# Designing a minibinder against D-aminoacyl-tRNA deacylase

The target was a bacterial D-aminoacyl-tRNA deacylase.

Target sequence: MKAVVQRVKSAVLNVDGNVVSAIDKGLCVYLGVEKGDVSTSADYLVKKIAAMRIFEDDNGKMNLSVIDIGGEVLFISQFTLCADTSGGNRPSFIGAEVPEKAKAMYDYAAVKMNELVSTKKGVFGADMQIIQHNDGPITIELQKI

Starting minibinder: MKLEIEVTVKNVKTGSPSVYPMELDVSDLSDDEVFDLVNDIASEVIEAYRAKGYSVQIRFIISDGDDELEIVIIAEPNMSPDEYAELYQ

Structure prediction before any mutation:
């Protein structure tokens, strides 16, 4: 299971010209569901993302998690994180889970994230327009095998 | 359980990277304690180098048999607008 996490001051997600979700200060989380991912992969990865201390305290030190600041998560499915580019210029997505299973895992992981911190979702499989006000920037890549 | 760490720092003015690999045996620590250590190392490294005008990449690999978590943190230096302008003069 792969994730890309970006620290934001705000983010807005649109589908077909309509705002579907918006967050203030927090994280944009892009999730790639891989073949062989199980619910405990999601539980583990979600726990680590929510607990990661990447927000500055009053002394300017990275001592605060998204939970500690009372922040928000925009939780987005992105199967293209599962791209294998090692074999040439054309990416392979053979490691990406099939759509029905990937959606079920994404929906499960979003519920688990929302148990830890205020979470808003994208629309699985939609053509999404996402506007982020990145903070830093700070980017984290995670993979749970 | 093993914790592998690779710190890459790059001065944004000179562009020359320095790479610092490290490995810790963390068999005496729980998963939560190892993650607290990851957070502490990341905070200290980013604070030490970001204020000095370095970009920072930290790779953590936590492994326990066949189980693995890889975390890559990428942080740019904190620079004022005036400091950024100096890079282009």
């Amino acid at each position: 299971m792969k994730a890309v996490v970006q620290r934001v001051k705000s983010a807005v997600l649109n589908v077909d010209g309509n705002v579907v979700s918006a967050i203030d200060k927090g994280l944009c989380v892009y999730l790639g569901v891989e073949k062989g991912d199980v619910s405990t992969s999601a539980d583990y990865l979600v726990k680590k993302i929510a607990a990661m201390r990447i927000f500055e305290d009053d002394n300017g030190k990275m001592n605060l998690s998204v939970i500690d600041i009372g922040g928000e998560v925009l939780f987005i499915s992105q199967f293209t994180l599962c791209a294998d580019t090692s074999g040439g210029n054309r990416p392979s997505f053979i490691g990406a889970e099939v759509p029905e299973k990937a959606k079920a895992m994404y929906d499960y992981a979003a519920v688990k994230m929302n148990e830890l911190v205020s979470t808003k979702k994208g629309v699985f499989g939609a053509d999404m327009q996402i506007i982020q006000h990145n903070d830093g920037p700070i980017t984290i890549e995670l993979q749970k095998i | 359980m093993k914790l592998e760490i690779e710190v890459t720092v790059k001065n944004v003015k000179t562009g020359s990277p320095s790479v610092y690999p490290m490995e810790l045996d963390v068999s005496d620590l729980s998963d939560d304690e190892v993650f607290d250590l990851v957070n502490d190392i990341a905070s200290e490294v980013i604070e030490a180098y970001r204020a000095k005008g370095y970009s920072v990449q930290i790779r953590f690999i936590i492994s326990d048999g066949d189980d693995e978590l890889e975390i890559v943190i990428i942080a740019e230096p904190n620079m004022s607008p005036d400091e950024y302008a100096e890079l282009y003069q």

However plausible, the structures and binding effects described here were computed, never measured.

## The charged residues of helix 1

In trial 1, a first look at D31Y+E47I suggested much weaker predicted binding. In the binder's helix 1, D31 had formed a hydrogen bond with target Y44 and a salt bridge with target K48, while E47 lay against target K61. The variant could not be placed reliably on the target, perhaps because both negative charges near these lysines were gone.

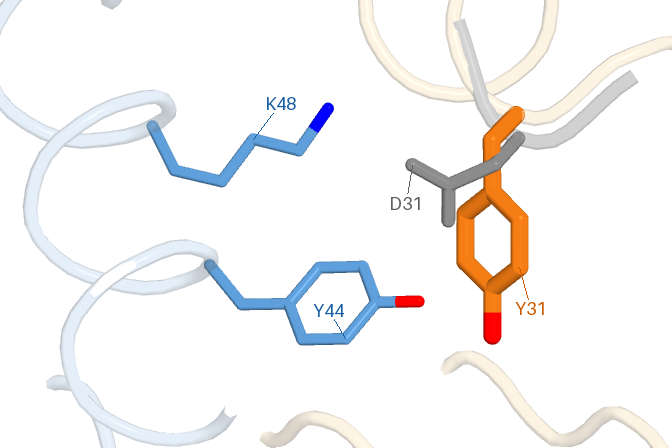
D31Y beside target Y44 and K48, with the old side chain gray, the new one orange and target residues blue. Each close-up shows one of several predicted models, with close polar atoms joined by dashes; the description keeps to bonds found in a majority of the models.

Trial 2 tested D31R+R50I, and the prediction, in brief, was far worse. Arginine brought a positive charge to the position facing target K48, and isoleucine could not keep the salt bridge from binder R50 to target E56. Either might explain why no dependable complex emerged, and the starting design was retained.

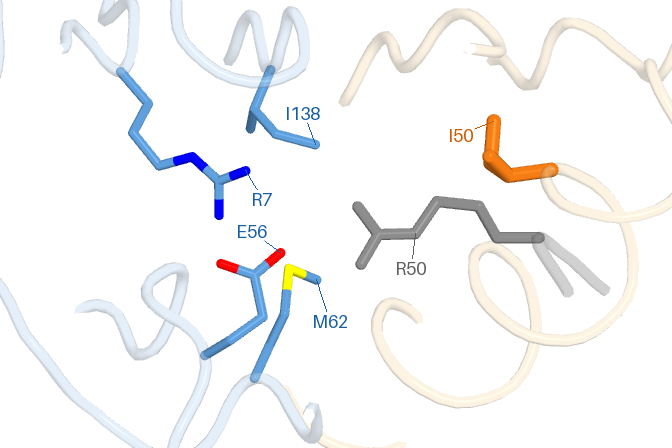
R50I among target R7, E56, M62 and I138.

## Strand 4 and the adjoining loop

With I74S+E76P, in trial 3, the binder was predicted to grip the target better. Position 74, in strand 4, kept its backbone hydrogen bond to target T139. In the following loop, proline touched target G136 as well as P137, and its rigid ring may have steadied the strand's end. Binder R50 also no longer sat close to the like-charged target R7. Both replacements were carried forward in the new best design so far.

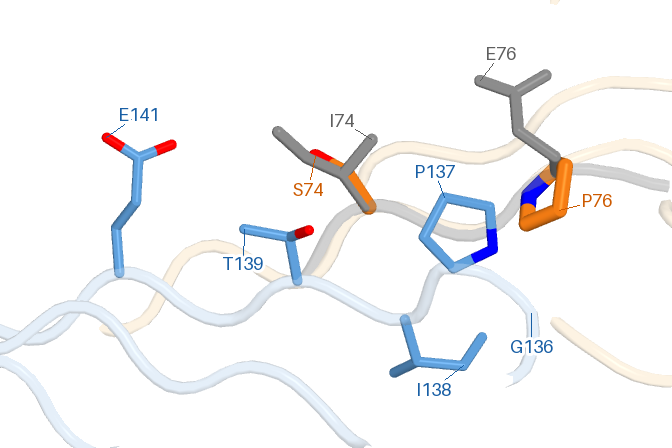
I74S+E76P near target G136, P137, I138, T139 and E141.

On a first reading, L69F+E70V+S74I+P76G in trial 4 hurt predicted binding. Binder F69 reached beyond target Y44 and K144 to L45, K48, L142 and Q143. V70 and I74 kept their backbone bonds, I74 added packing on target T139, and G76 made a backbone bond to target P137. However, binder D67 lost its salt bridge to target K144, and R50 again approached target R7. These costs, or glycine's flexibility, may have outweighed the added contacts, and the variant was dropped.

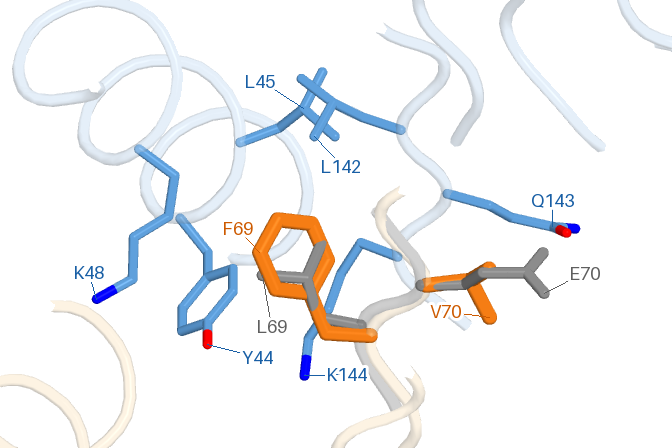
L69F+E70V beside target Y44, L45, K48, L142, Q143 and K144.

## Across the helix and the strand

For D32N+F35L+D40E+E70F, trial 5, the short verdict was a far worse prediction, with no trustworthy binding arrangement. Binder D32 had paired with target K47 and K48, D40 with target R53, and E70 with the backbone of target Q143. Binder F35 had rested on target K48, A51 and M52. Losing a charge and an aromatic ring plausibly loosened the helix, although no single replacement could be blamed.

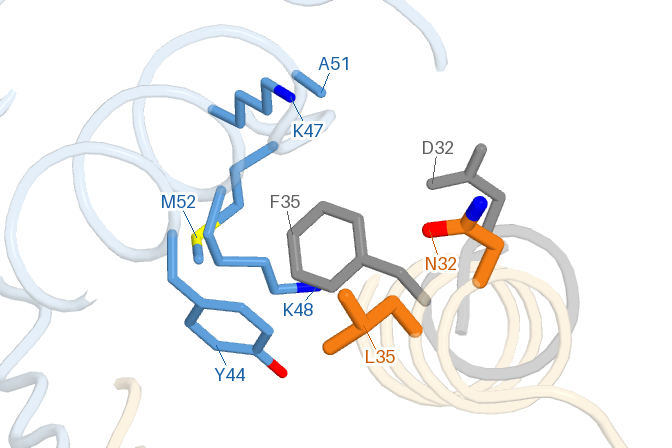
F35L+D32N near target Y44, K47, K48, A51 and M52.

With M22E+V72I, in trial 6, the modelled grip was about the same. Binder position 22, in strand 2, had no lasting target contact in either form. I72 kept valine's backbone bond to target E141, and its extra carbon gained nothing evident. Neither replacement was kept.

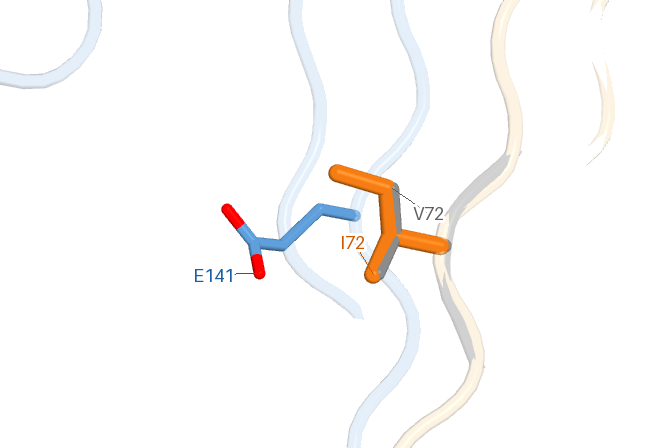
V72I next to target E141.

At a glance, E47D+V72I in trial 7 was neutral for predicted binding. The shorter D47 still lay against target K61, and I72 again preserved the bond to target E141. Binder N39 gained a hydrogen bond to the backbone of target A51, but the best design so far stood.

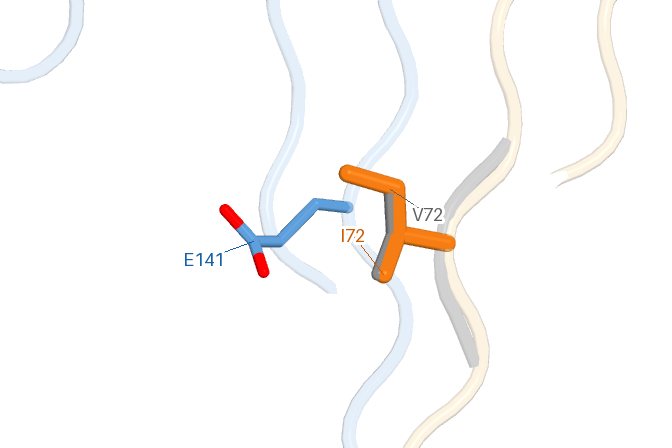
V72I alongside target E141.

Trial 8, D31Q+F35S+I73V+S74N, could be summed up as far worse in prediction. It removed the charge facing target K48 and the ring covering target A51 and M52. It also shortened the side chain on target I140 and altered the residue paired with target T139. No convincing complex formed, possibly because helix and strand lost packing together.

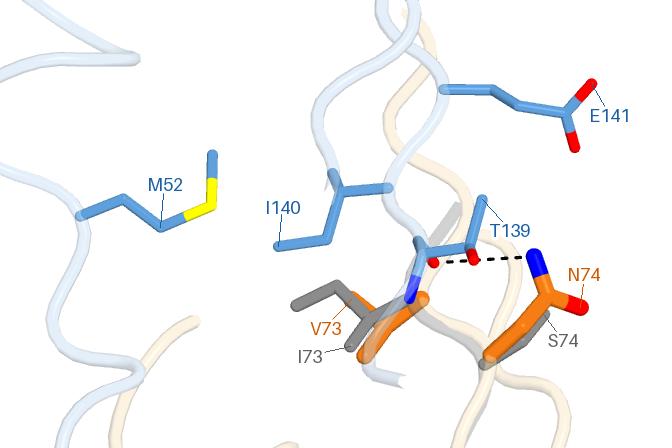
S74N+I73V near target M52, T139, I140 and E141.

With F35L+D67Q, in trial 9, the expected grip was far weaker, and the binder's placement was uncertain. Leucine remained hydrophobic but lacked the broad ring that had covered target K48, A51 and M52. Neutral glutamine could not reproduce the salt bridge to target K144. The two losses could not be separated.

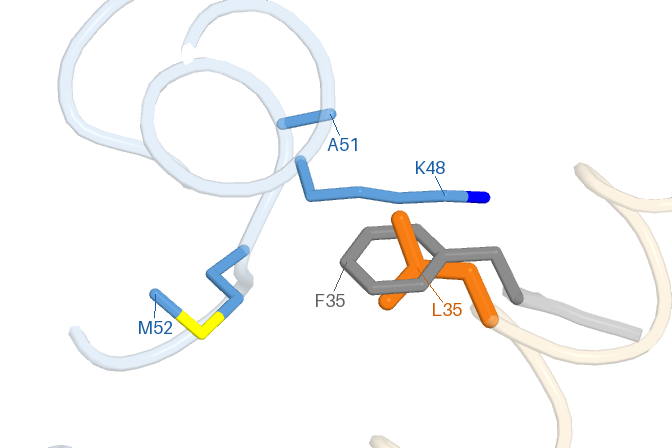
F35L facing target K48, A51 and M52.

A first look at E47D+V72L+I73M+A75V, trial 10, indicated stronger predicted binding. On the binder's strand, L72 added packing on target E141, M73 reached target M52 as well as I140, and V75 settled against target I138, which alanine had only grazed. On the helix, D47 and N39 gained hydrogen bonds to the backbones of target M62 and A51, respectively. Fuller hydrophobic packing probably helped, even though binder I46 left target M62 and R50 returned near target R7. All four replacements entered the best design so far.

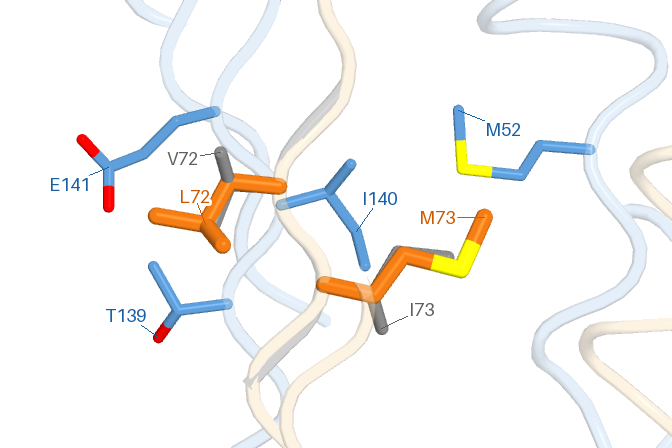
V72L+I73M beside target M52, T139, I140 and E141.

Put briefly, F35Q+I71S+S74Q+P76H in trial 11 was predicted to be far worse, yielding no reliable complex. Polar side chains replaced binder F35, on target K48, A51 and M52, and binder I71, on target L142, probably leaving those surfaces poorly covered. The residue paired with target T139 also grew, and the proline against target G136 and P137 was lost.

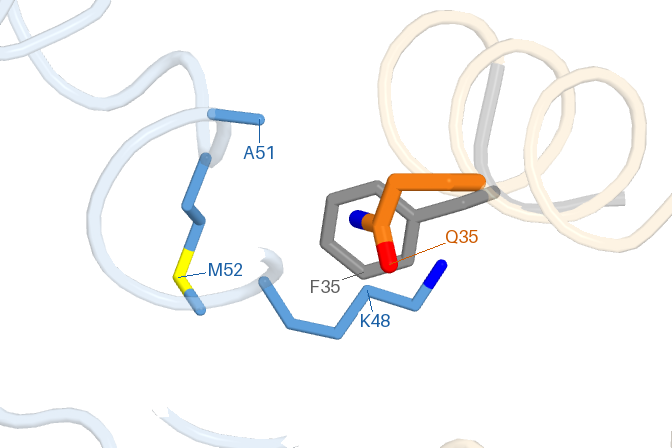
F35Q near target K48, A51 and M52, with the variant superimposed on the earlier design's pose.

## Side chains along strand 4

With E68Q+V75A, in trial 12, the computed grip was weaker. Binder Q68 kept glutamate's backbone bond and packing with target I145, but A75 hardly reached target I138. That lost packing seemed the likelier cause, and it was evidently not offset by binder D32 regaining target K48 or I46 regaining target M62.

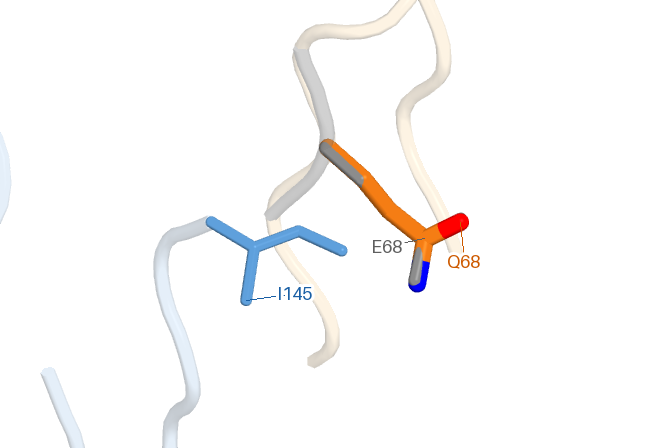
E68Q against target I145.

On first inspection, L72I+V75A in trial 13 reduced predicted binding. Binder I72 held the backbone bond to target E141 but lost leucine's packing there, and A75 again fell short of target I138. Binder I46 returned to target M62 without rescuing the design.

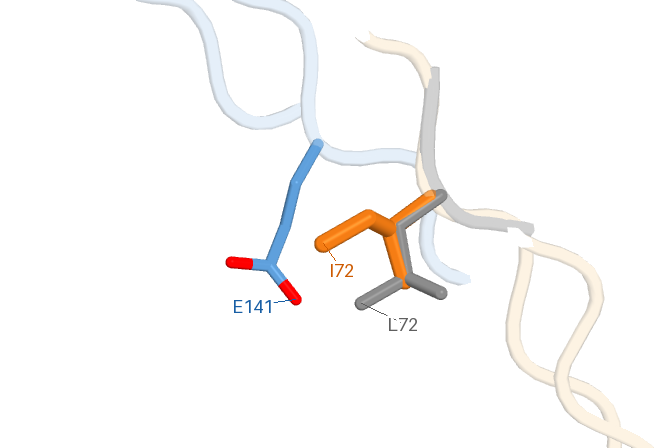
L72I beside target E141.

In a word, the prediction for E70I+V75A in trial 14 was worse. Binder I70 kept the backbone bond to target Q143, while packing was lost between binder L69 and target K144 and again at target I138. The gains at binder D32 and I46 from trial 12 recurred. V75A was never tested alone, but its presence in all three declines suggested that valine mattered. None of these variants was kept.

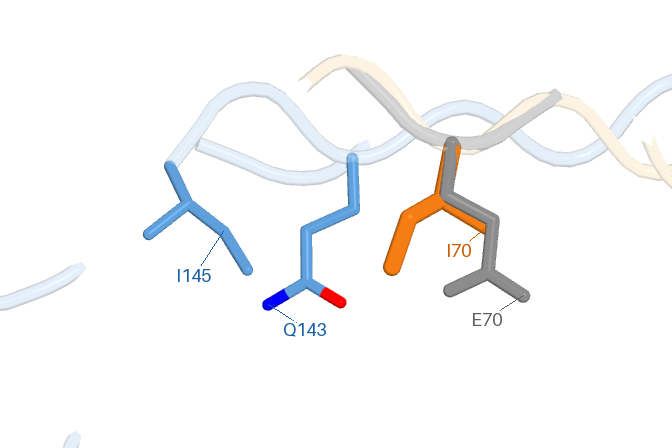
E70I near target Q143 and I145.

## The binding face of helix 1

With N39Y+D47V+D66L+M73T, in trial 15, the binder was expected to hold the target far less well, and no credible complex appeared. Binder N39 had hydrogen-bonded to the backbone of target A51 and R53, where tyrosine may have been too bulky. Valine could not make D47's bond to target M62, and threonine lacked methionine's reach toward target M52. The loop residue D66 had only brushed target I145.

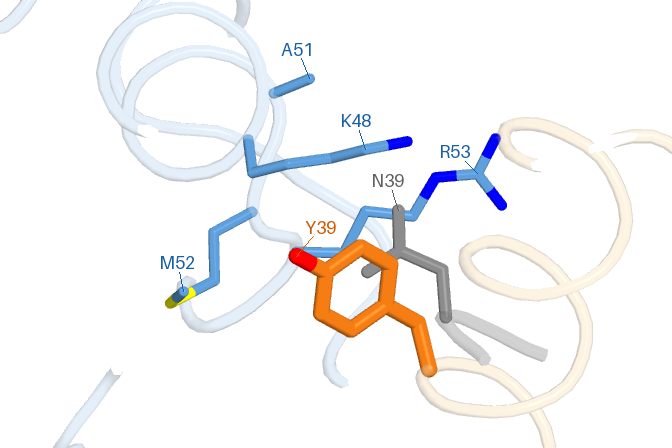
N39Y near target K48, A51, M52 and R53.

The summary for D31T+D32H+F35Y+D40S, trial 16, was a far worse prediction, again without a dependable placement. It removed the acidic partners of target K48, K47 and R53, and added a hydroxyl to the ring on target A51 and M52. Lost charge pairing was a plausible cause, so tyrosine could not be judged separately.

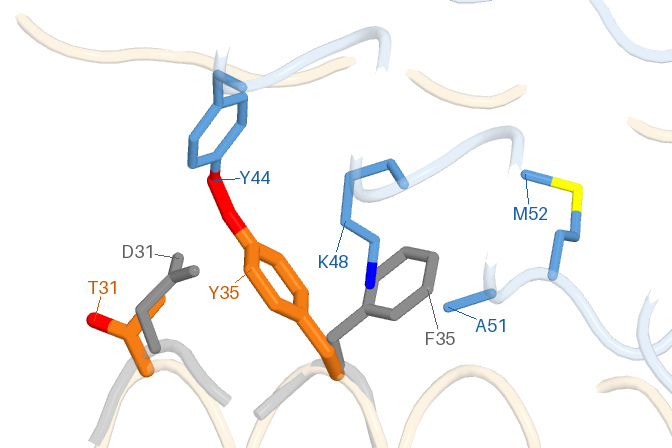
F35Y+D31T beside target Y44, K48, A51 and M52.

## The whole interface

The best design overall came from trial 10 and carried E47D+V72L+I73M+S74 in helix 1 and strand 4, where S74 came from I74S, together with A75V and E76P. It was predicted to bind better than the start, with a confidently modelled interface.

Final sequence: MKLEIEVTVKNVKTGSPSVYPMELDVSDLSDDEVFDLVNDIASEVIDAYRAKGYSVQIRFIISDGDDELEILMSVPPNMSPDEYAELYQ

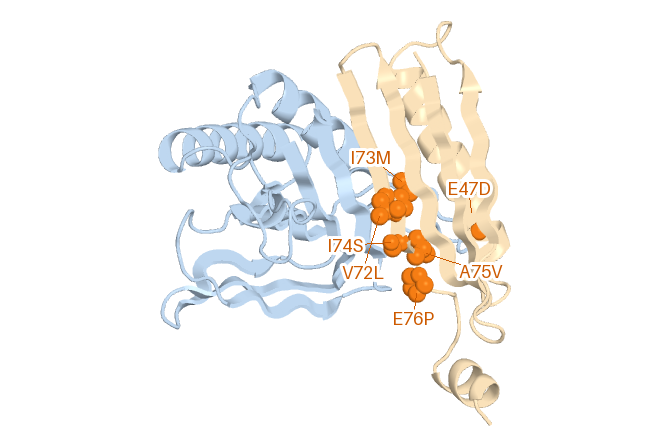
The final complex, with the target pale blue, the binder pale orange and side chains that differ from the start as orange spheres.

On the binder's helix, the predictions favored acidic D31, D32 and D40 opposite target K48, K47 and R53, and aromatic F35 over target A51 and M52. Compact polar side chains at binder positions 39, 43 and 47 supplied hydrogen bonds to the target backbone, and R50 paired with target E56.

On the binder's strand, they favored backbone pairing from positions 68, 70, 72 and 74 to target I145, Q143, E141 and T139. Hydrophobic L69, I71, L72, M73 and V75 provided the packing, with V75 on target I138 the best supported. Acidic D67 met target K144 at one end, and P76 rested on target G136 and P137 at the other.

The predictions argued against removing the helix's acidic residues, shrinking position 75 to alanine, or replacing F35 or D31. Every variant altered at either of those last two positions fared far worse, although each also carried other replacements.